# Editing a nanobody against UPF0342 protein KKC1_21480

One tyrosine stood out on the helical binding site of the target, the UPF0342 protein KKC1_21480 from Clostridia: all three CDR loops of the starting nanobody touched it.

Target sequence: MLPYDKAYELAKALAQSEEYKNYLQAKEKLERDDKNLKMLQEFKRRQLAIQMAELAGQEVDEEQIEQVERLYEIISLNPVINEFLTAEYRFSRMMADIQNIINEAISAWFELEDKNDYIN

Starting nanobody: EVQLVESGGGLVQTGGSLRLSCTASGSLFRFLPLGWYRQVPGTQYELVAGILPNGITEYEDSVKGRFTISRDNAKNTLYLQMNSLKPEDTGMYYCAGLLPGSFTYSWGQGTQVTVSS

The predicted pose of the binder on its target:
Amino acid sequence: MLPYDKAYELAKALAQSEEYKNYLQAKEKLERDDKNLKMLQEFKRRQLAIQMAELAGQEVDEEQIEQVERLYEIISLNPVINEFLTAEYRFSRMMADIQNIINEAISAWFELEDKNDYIN
Amino acid sequence: EVQLVESGGGLVQTGGSLRLSCTASGSLFRFLPLGWYRQVPGTQYELVAGILPNGITEYEDSVKGRFTISRDNAKNTLYLQMNSLKPEDTGMYYCAGLLPGSFTYSWGQGTQVTVSS
């Protein structure tokens, strides 16, 4: 019961945070211009494709990287997209920091004793 | 997957300077938000400085004007220039990259900074 009560309190605090409010405002501005939204979505799609290929151990050719770089150059000049990326980062950082706080408190859960530690 | 390795820590006198470096693997380094965290003994981890791909930087109030974060995309390297060091800056410094599409950091192993009186 206590953990769930605190989770609800946390959820409320997150929804009321400046980081989340700024994210929603930046998202609304971004979505007003379909061209900007599509440009950002294409950048994110290409970025994800490279990330997934590297996780799968696949080579990523230079053309894929160059395409992401060219698209980022265009995106980086757009103040609406930059405002969104900044707000997205700040909220994501807050969420990641909270996850780290939780992980530290329950760190033993993530550690299975490796019987070979004495050899390491 | 992004692997991060810190270096440049050490022992320094109050008022001194250190430059931390963090080298990273992967093709997406230049598109990652990056940061330096520290754990001062007896405290939780805190963000010292962050840098976005677009060059926007953020600093913890106690280090503003003394520390400078920067990135060299050609070398896949993140830096933290620490000037006017104080004993309260003592701690383990970690490089972190914020992974796209998740609320998860990739962390380095840390490098120790010790500032003597």

Structures and binding changes alike were predicted by computer, not measured in the lab. Numbering runs sequentially along each chain and follows no antibody scheme.

That tyrosine, Tyr89, met the binder's Pro33, Leu52 and Leu98. CDR1 lay along the target between Phe43 and Tyr72, CDR3 reached Ser92, Met95 and Ala96, and the framework extended the interface to Glu104. Each mutant was made from the best design so far, called the reference.

## Mutant 1: Leu99→Tyr + Thr104→Ser

The modelled interface after Leu99→Tyr + Thr104→Ser was plausibly more stable, and this mutant became the reference. In CDR3, Leu99 had made no lasting contact, whereas the longer tyrosine just reached target Gln51. Residue 104 grazed target Ala96 before and after. Binder Pro100 gained contact with target Glu88, while framework Tyr37 lost its hydrogen bond to target Asp97. Neither edit could be credited alone.

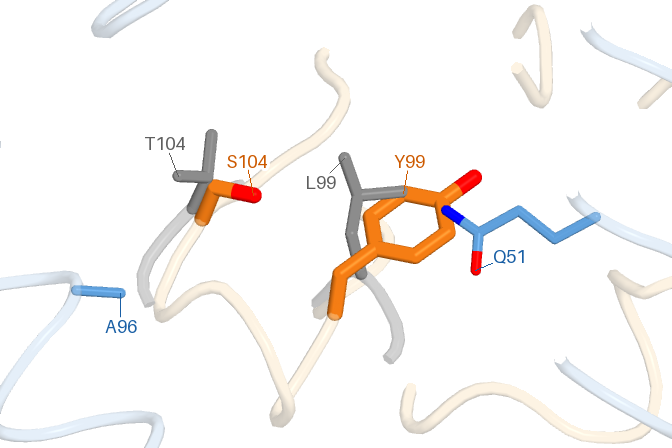
Leu99→Tyr and Thr104→Ser near target Gln51 and Ala96, with old side chains gray, new ones orange and target residues blue. Each close-up shows one of several predicted models, with close polar atoms joined by dashes; the text counts only contacts that most of the models share.

## Mutant 2: Arg30→Gly + Tyr105→Lys

If tested, Arg30→Gly + Tyr105→Lys was expected to come out far behind the reference. Arg30 in CDR1 had formed a salt bridge with target Glu69, and Tyr105 in CDR3 had rested against target Ala96 and Asn100 while hydrogen bonding to Asp97. The mutant could not be placed reliably on the target, so its contacts were unknown. Disturbing two separate patches at once may have been too costly.

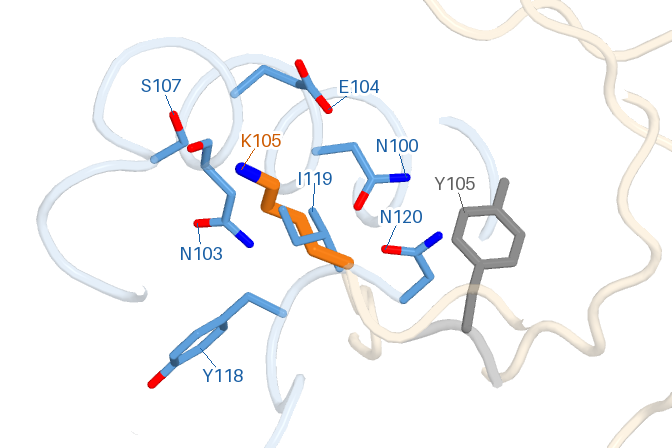
Tyr105→Lys laid onto the earlier design's pose, with target residues including Asn100, Asn103 and Glu104.

## Mutant 3: Gly26→Pro

Predicted affinity after Gly26→Pro was essentially unchanged, and the reference stayed. Gly26 in CDR1 had brushed target Glu54, while proline made no persistent contact. Binder Leu28 lost its packing against target Ile50 and Gln51, but binder Tyr99 settled against Gln51, perhaps in compensation.

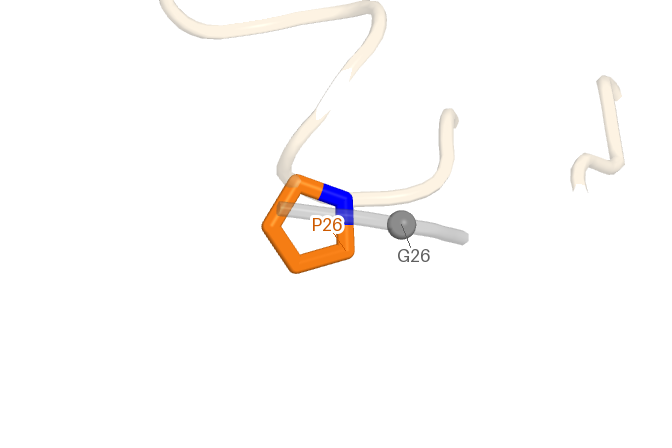
Gly26→Pro with the old binder laid onto the new pose and no target residue close enough to draw.

## Mutant 4: Thr57→Ile

As modelled, Thr57→Ile probably left the nanobody binding just as tightly, and it was not kept. Neither side chain at this CDR2 position engaged the target. Nearby, binder Pro53 gained a backbone hydrogen bond to target Tyr72 and binder Ile56 met target Thr86, without evident benefit.

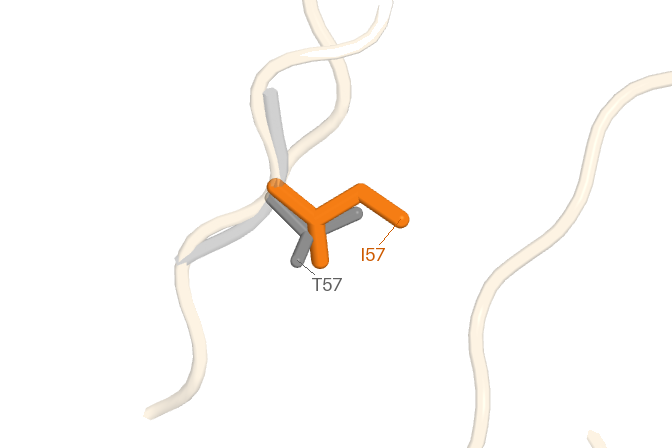
Thr57→Ile, with no target residue near enough to be shown.

## Mutant 5: Arg30→His + Phe103→Gln

The computed interface after Arg30→His + Phe103→Gln was plausibly less stable. The shorter, mostly neutral histidine kept only a faint contact with target Glu69 in place of the salt bridge. In CDR3, Phe103 had lain against target Phe91, Ser92 and Met95, whereas glutamine merely skimmed Met95, Ala96 and Gln99. A polar amide likely suited this greasy patch poorly, though either edit could have caused the decline. New hydrogen bonds to target Asp97 and Thr86 did not offset it.

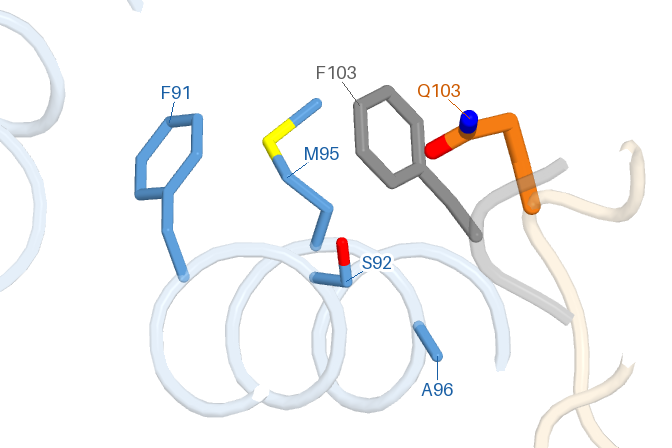
Phe103→Gln beside target Phe91, Ser92, Met95 and Ala96.

## Mutant 6: Asn54→Val + Phe103→Leu

In a test, Asn54→Val + Phe103→Leu would be expected to trail the reference. Valine in CDR2 kept the backbone hydrogen bond to target Tyr72 but lost the packing there and, lacking an amide, touched target Asn82 without hydrogen bonding to it. Leu103 retained target Ser92 and Met95 but no longer reached Phe91. The missing polar bond, the missing aromatic contact or both may have mattered.

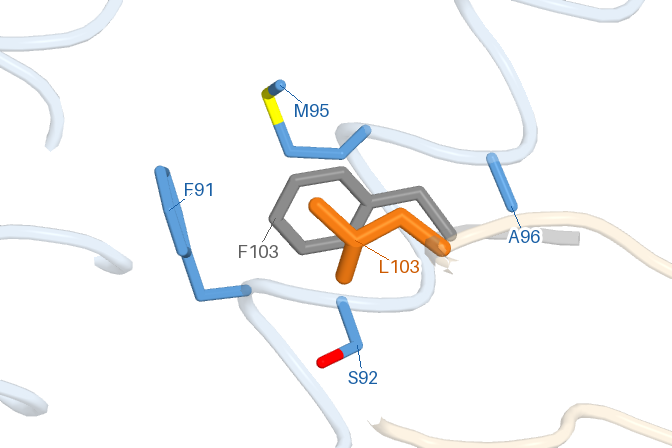
Phe103→Leu beside target Phe91, Ser92, Met95 and Ala96.

## Mutant 7: Ser104→Leu

Predicted affinity after Ser104→Leu was reduced. Serine had lightly touched target Ala96, and leucine added only a glancing contact with Gln99, while binder Gly101 gained a backbone hydrogen bond to target Ser92. These contacts did not explain the loss. A bulky nonpolar group may simply have found too little surface to bury itself against.

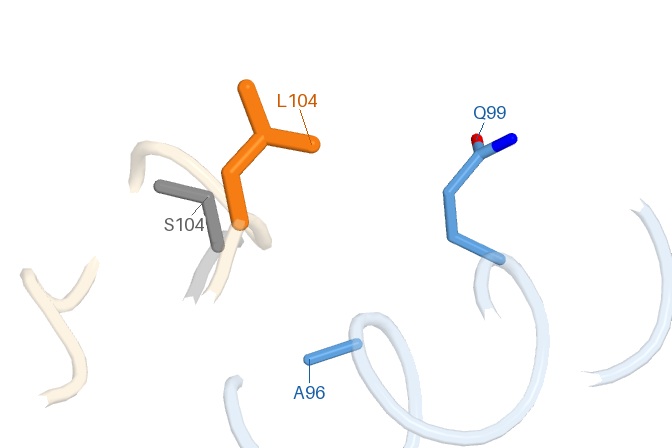
Ser104→Leu near target Ala96 and Gln99.

## Mutant 8: Tyr105→Leu

Tyr105→Leu was predicted to leave the nanobody binding about as tightly, so tyrosine stayed. Leucine held on to target Ala96 but gave up the contact with Asn100 and the hydrogen bond to Asp97. Framework Tyr37 took up that aspartate instead, which may explain why the hydroxyl at 105 was dispensable.

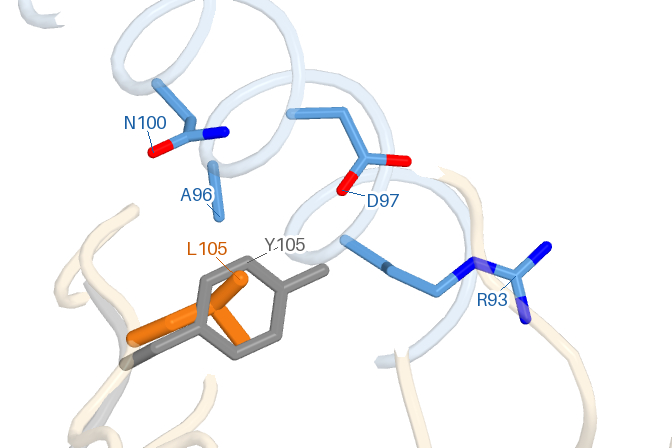
Tyr105→Leu with target Arg93, Ala96, Asp97 and Asn100.

## Mutant 9: Leu52→Lys + Asn54→Met

The modelled interface after Leu52→Lys + Asn54→Met was plausibly less stable. Leu52 in CDR2 had covered target Thr86 and Tyr89; lysine stayed against Tyr89 and hydrogen bonded to Thr86. Methionine lay on target Tyr72 and Ser76 but lost asparagine's hydrogen bonds to Tyr72 and Asn82. Binder Glu58 also traded its salt bridge with target Arg90 for contacts with Tyr89. Together, the edits seemed to upset the polar network around CDR2.

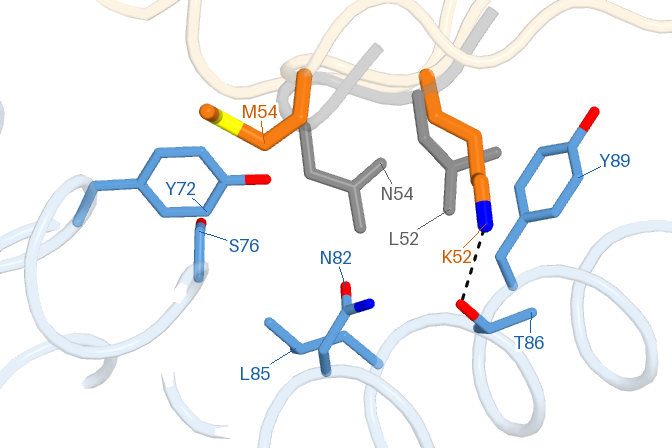
Leu52→Lys and Asn54→Met among target Tyr72, Ser76, Asn82, Thr86 and Tyr89.

## Mutant 10: Leu28→Val

If tested, Leu28→Val was expected to finish level with the reference, and it was not carried forward. Leucine in CDR1 had leaned on target Ile50 and Gln51. The shorter valine kept Gln51 and added a backbone hydrogen bond to Glu54, while binder Tyr99 also closed on Gln51. The position appeared to tolerate a smaller nonpolar residue.

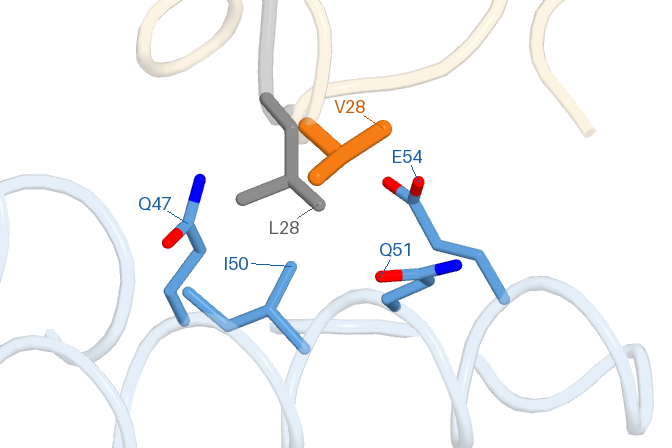
Leu28→Val with target Gln47, Ile50, Gln51 and Glu54.

## Mutant 11: Gly26→Asn + Pro100→Asp

Computed affinity after Gly26→Asn + Pro100→Asp was reduced. Asn26 pressed closer to target Glu54 than glycine had, but binder Ser27 lost its backbone hydrogen bond to that residue. Pro100 in CDR3 had contacted target Glu88 and made a backbone hydrogen bond to Ser92. Aspartate instead formed a salt bridge with target Lys44 while sitting near the negative Glu88. Repulsion may have outweighed the new pairing, although the CDR1 edit could also have contributed.

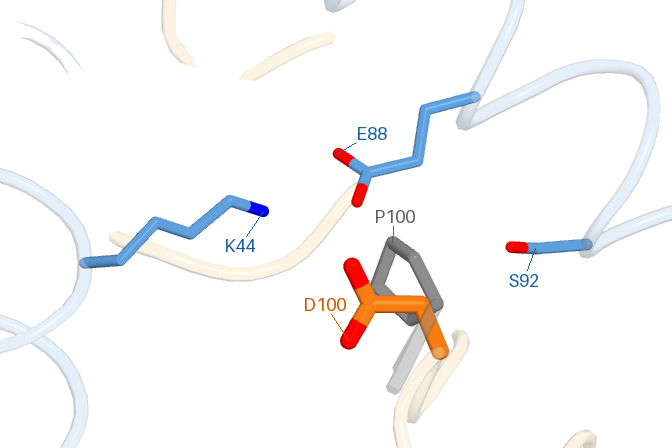
Pro100→Asp with target Lys44, Glu88 and Ser92.

## Mutant 12: Pro33→Met

As modelled, Pro33→Met probably left the nanobody binding more tightly, and this mutant became the reference. Proline in CDR1 had touched only target Tyr89, whereas the long, flexible methionine reached Arg93 too, likely burying more surface along that helix. Binder Tyr37 and Asn54 gained hydrogen bonds to target Asp97 and Thr86, respectively. The improvement came even though binder Arg30 lost its salt bridge with target Glu69 and CDR2 lost contacts with target Tyr72.

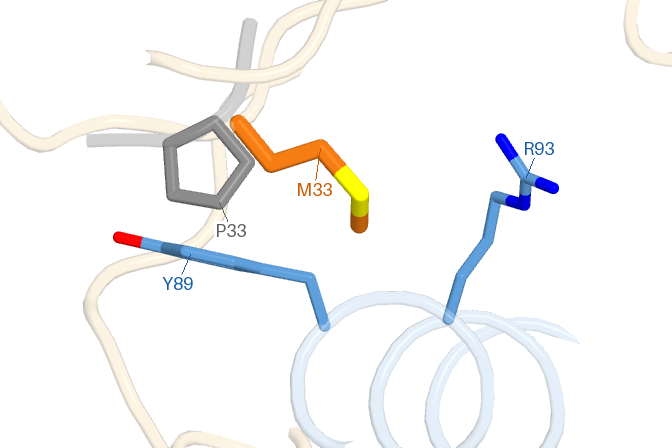
Pro33→Met beside target Tyr89 and Arg93.

## Mutant 13: Gly26→Pro

The predicted interface after Gly26→Pro, now made alongside Met33, was plausibly less stable. Only glycine's faint contact with target Glu54 disappeared, which hardly explained the result, since the same edit had earlier been neutral. The cost of a rigid proline may have depended on the rest of CDR1.

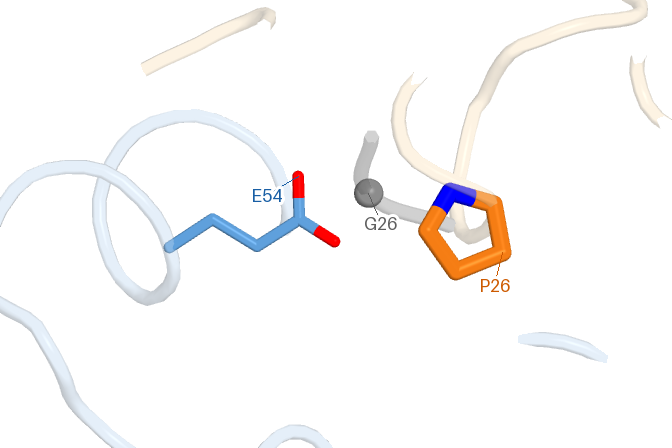
Gly26→Pro near target Glu54.

## Mutant 14: Ser27→Arg + Pro100→Ala

If tested, Ser27→Arg + Pro100→Ala was expected to come out ahead, and both edits entered the reference. In CDR1, arginine preserved serine's backbone hydrogen bond to target Glu54 and its contact with Ile65. It replaced the side-chain hydrogen bond to Glu54 with packing and reached Glu62 to form a salt bridge. Pro100 had by then been resting on target Gln47 and Tyr89, while alanine sat against Glu88 and Tyr89. Either the added charge pair or a less constrained CDR3 could have helped.

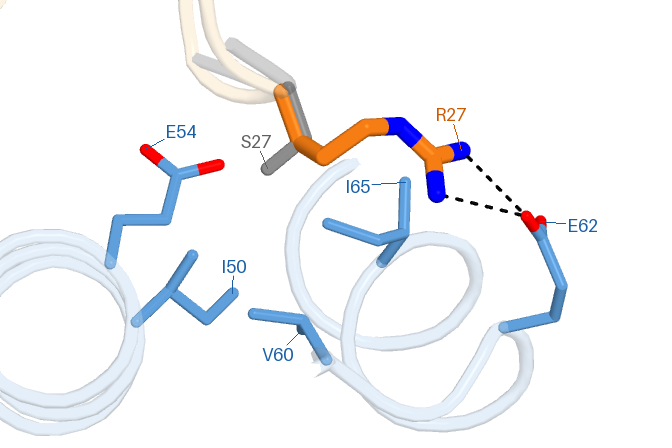
Ser27→Arg among target Ile50, Glu54, Val60, Glu62 and Ile65.

## Mutant 15: Leu98→Phe

Predicted affinity after Leu98→Phe was reduced. Leucine in CDR3 had fitted against target Ser92, Arg93 and Ala96, and phenylalanine lost Ala96. Farther off, binder Leu28 parted from target Gln47 and framework Trp107 from target Asn100, suggesting that the larger, flat ring shifted how the nanobody sat.

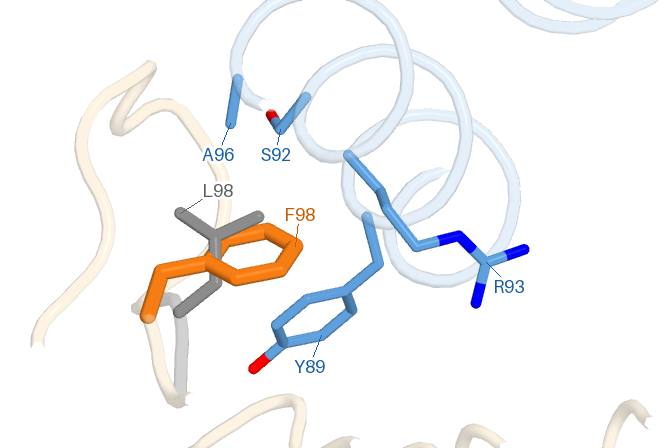
Leu98→Phe with target Tyr89, Ser92, Arg93 and Ala96.

## Mutant 16: Arg27→Asn

Arg27→Asn was predicted to leave the nanobody binding about as tightly, so arginine remained. Asparagine lost the salt bridge with target Glu62, but kept the Ile65 contact and the backbone hydrogen bond to Glu54, and added a side-chain bond to Glu54. The salt bridge therefore appeared replaceable.

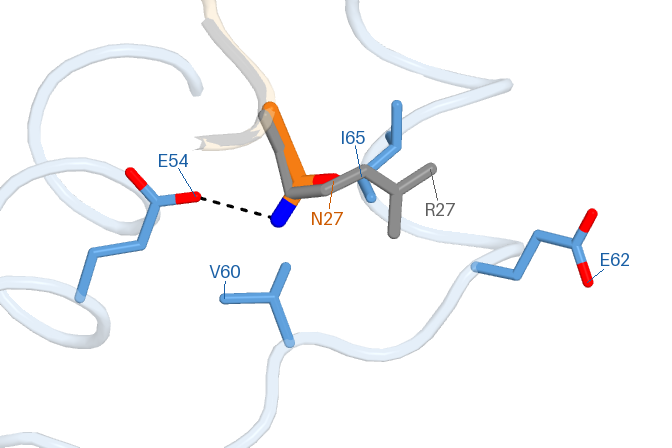
Arg27→Asn with target Glu54, Val60, Glu62 and Ile65.

## The final design

The best design was mutant 14, carrying Ser27→Arg + Pro33→Met + Leu99→Tyr + Pro100→Ala + Thr104→Ser. It was predicted to bind far better than the starting nanobody, and its interface was modelled with confidence.

Final sequence: EVQLVESGGGLVQTGGSLRLSCTASGRLFRFLMLGWYRQVPGTQYELVAGILPNGITEYEDSVKGRFTISRDNAKNTLYLQMNSLKPEDTGMYYCAGLYAGSFSYSWGQGTQVTVSS

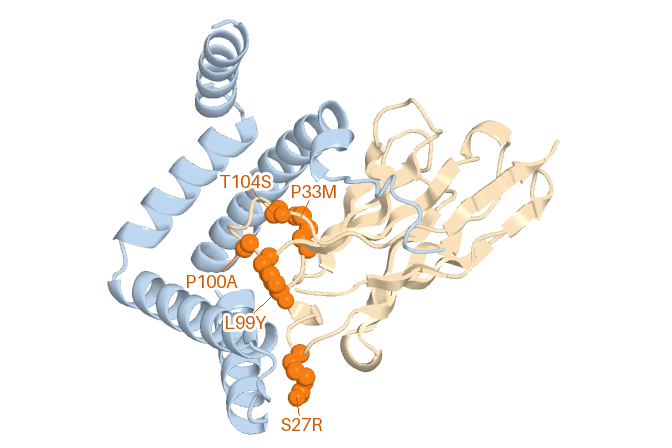
The whole final complex, with the target pale blue, the binder pale orange and side chains that differ from the start as orange spheres.

## What this target wants from a binder

The predictions favored nonpolar, non-aromatic side chains around target Tyr89 and Arg93: methionine at binder position 33, the only edit to help on its own, with leucines at 52 and 98. Binder Phe31 covered target Phe43, Val68 and Tyr72, and binder Phe103 covered Phe91 and Met95. Polar partners completed the interface, with binder Asn54 bonding to target Asn82 and Thr86, Glu58 to Arg90 and Arg93, Arg30 to Glu73, and Tyr37 to Asp97. There was latitude in the binder for arginine or asparagine at 27, leucine or valine at 28, and tyrosine or leucine at 105.

The predictions also favored keeping binder positions 26, 100 and 104 small and uncharged. They argued against phenylalanine at 98, leucine at 104 and, alongside Met33, proline at 26. Less certainly, because these edits came only in pairs, they argued against replacing Arg30, Asn54 or Phe103, putting lysine at 52 or 105, and placing an acid beside target Glu88.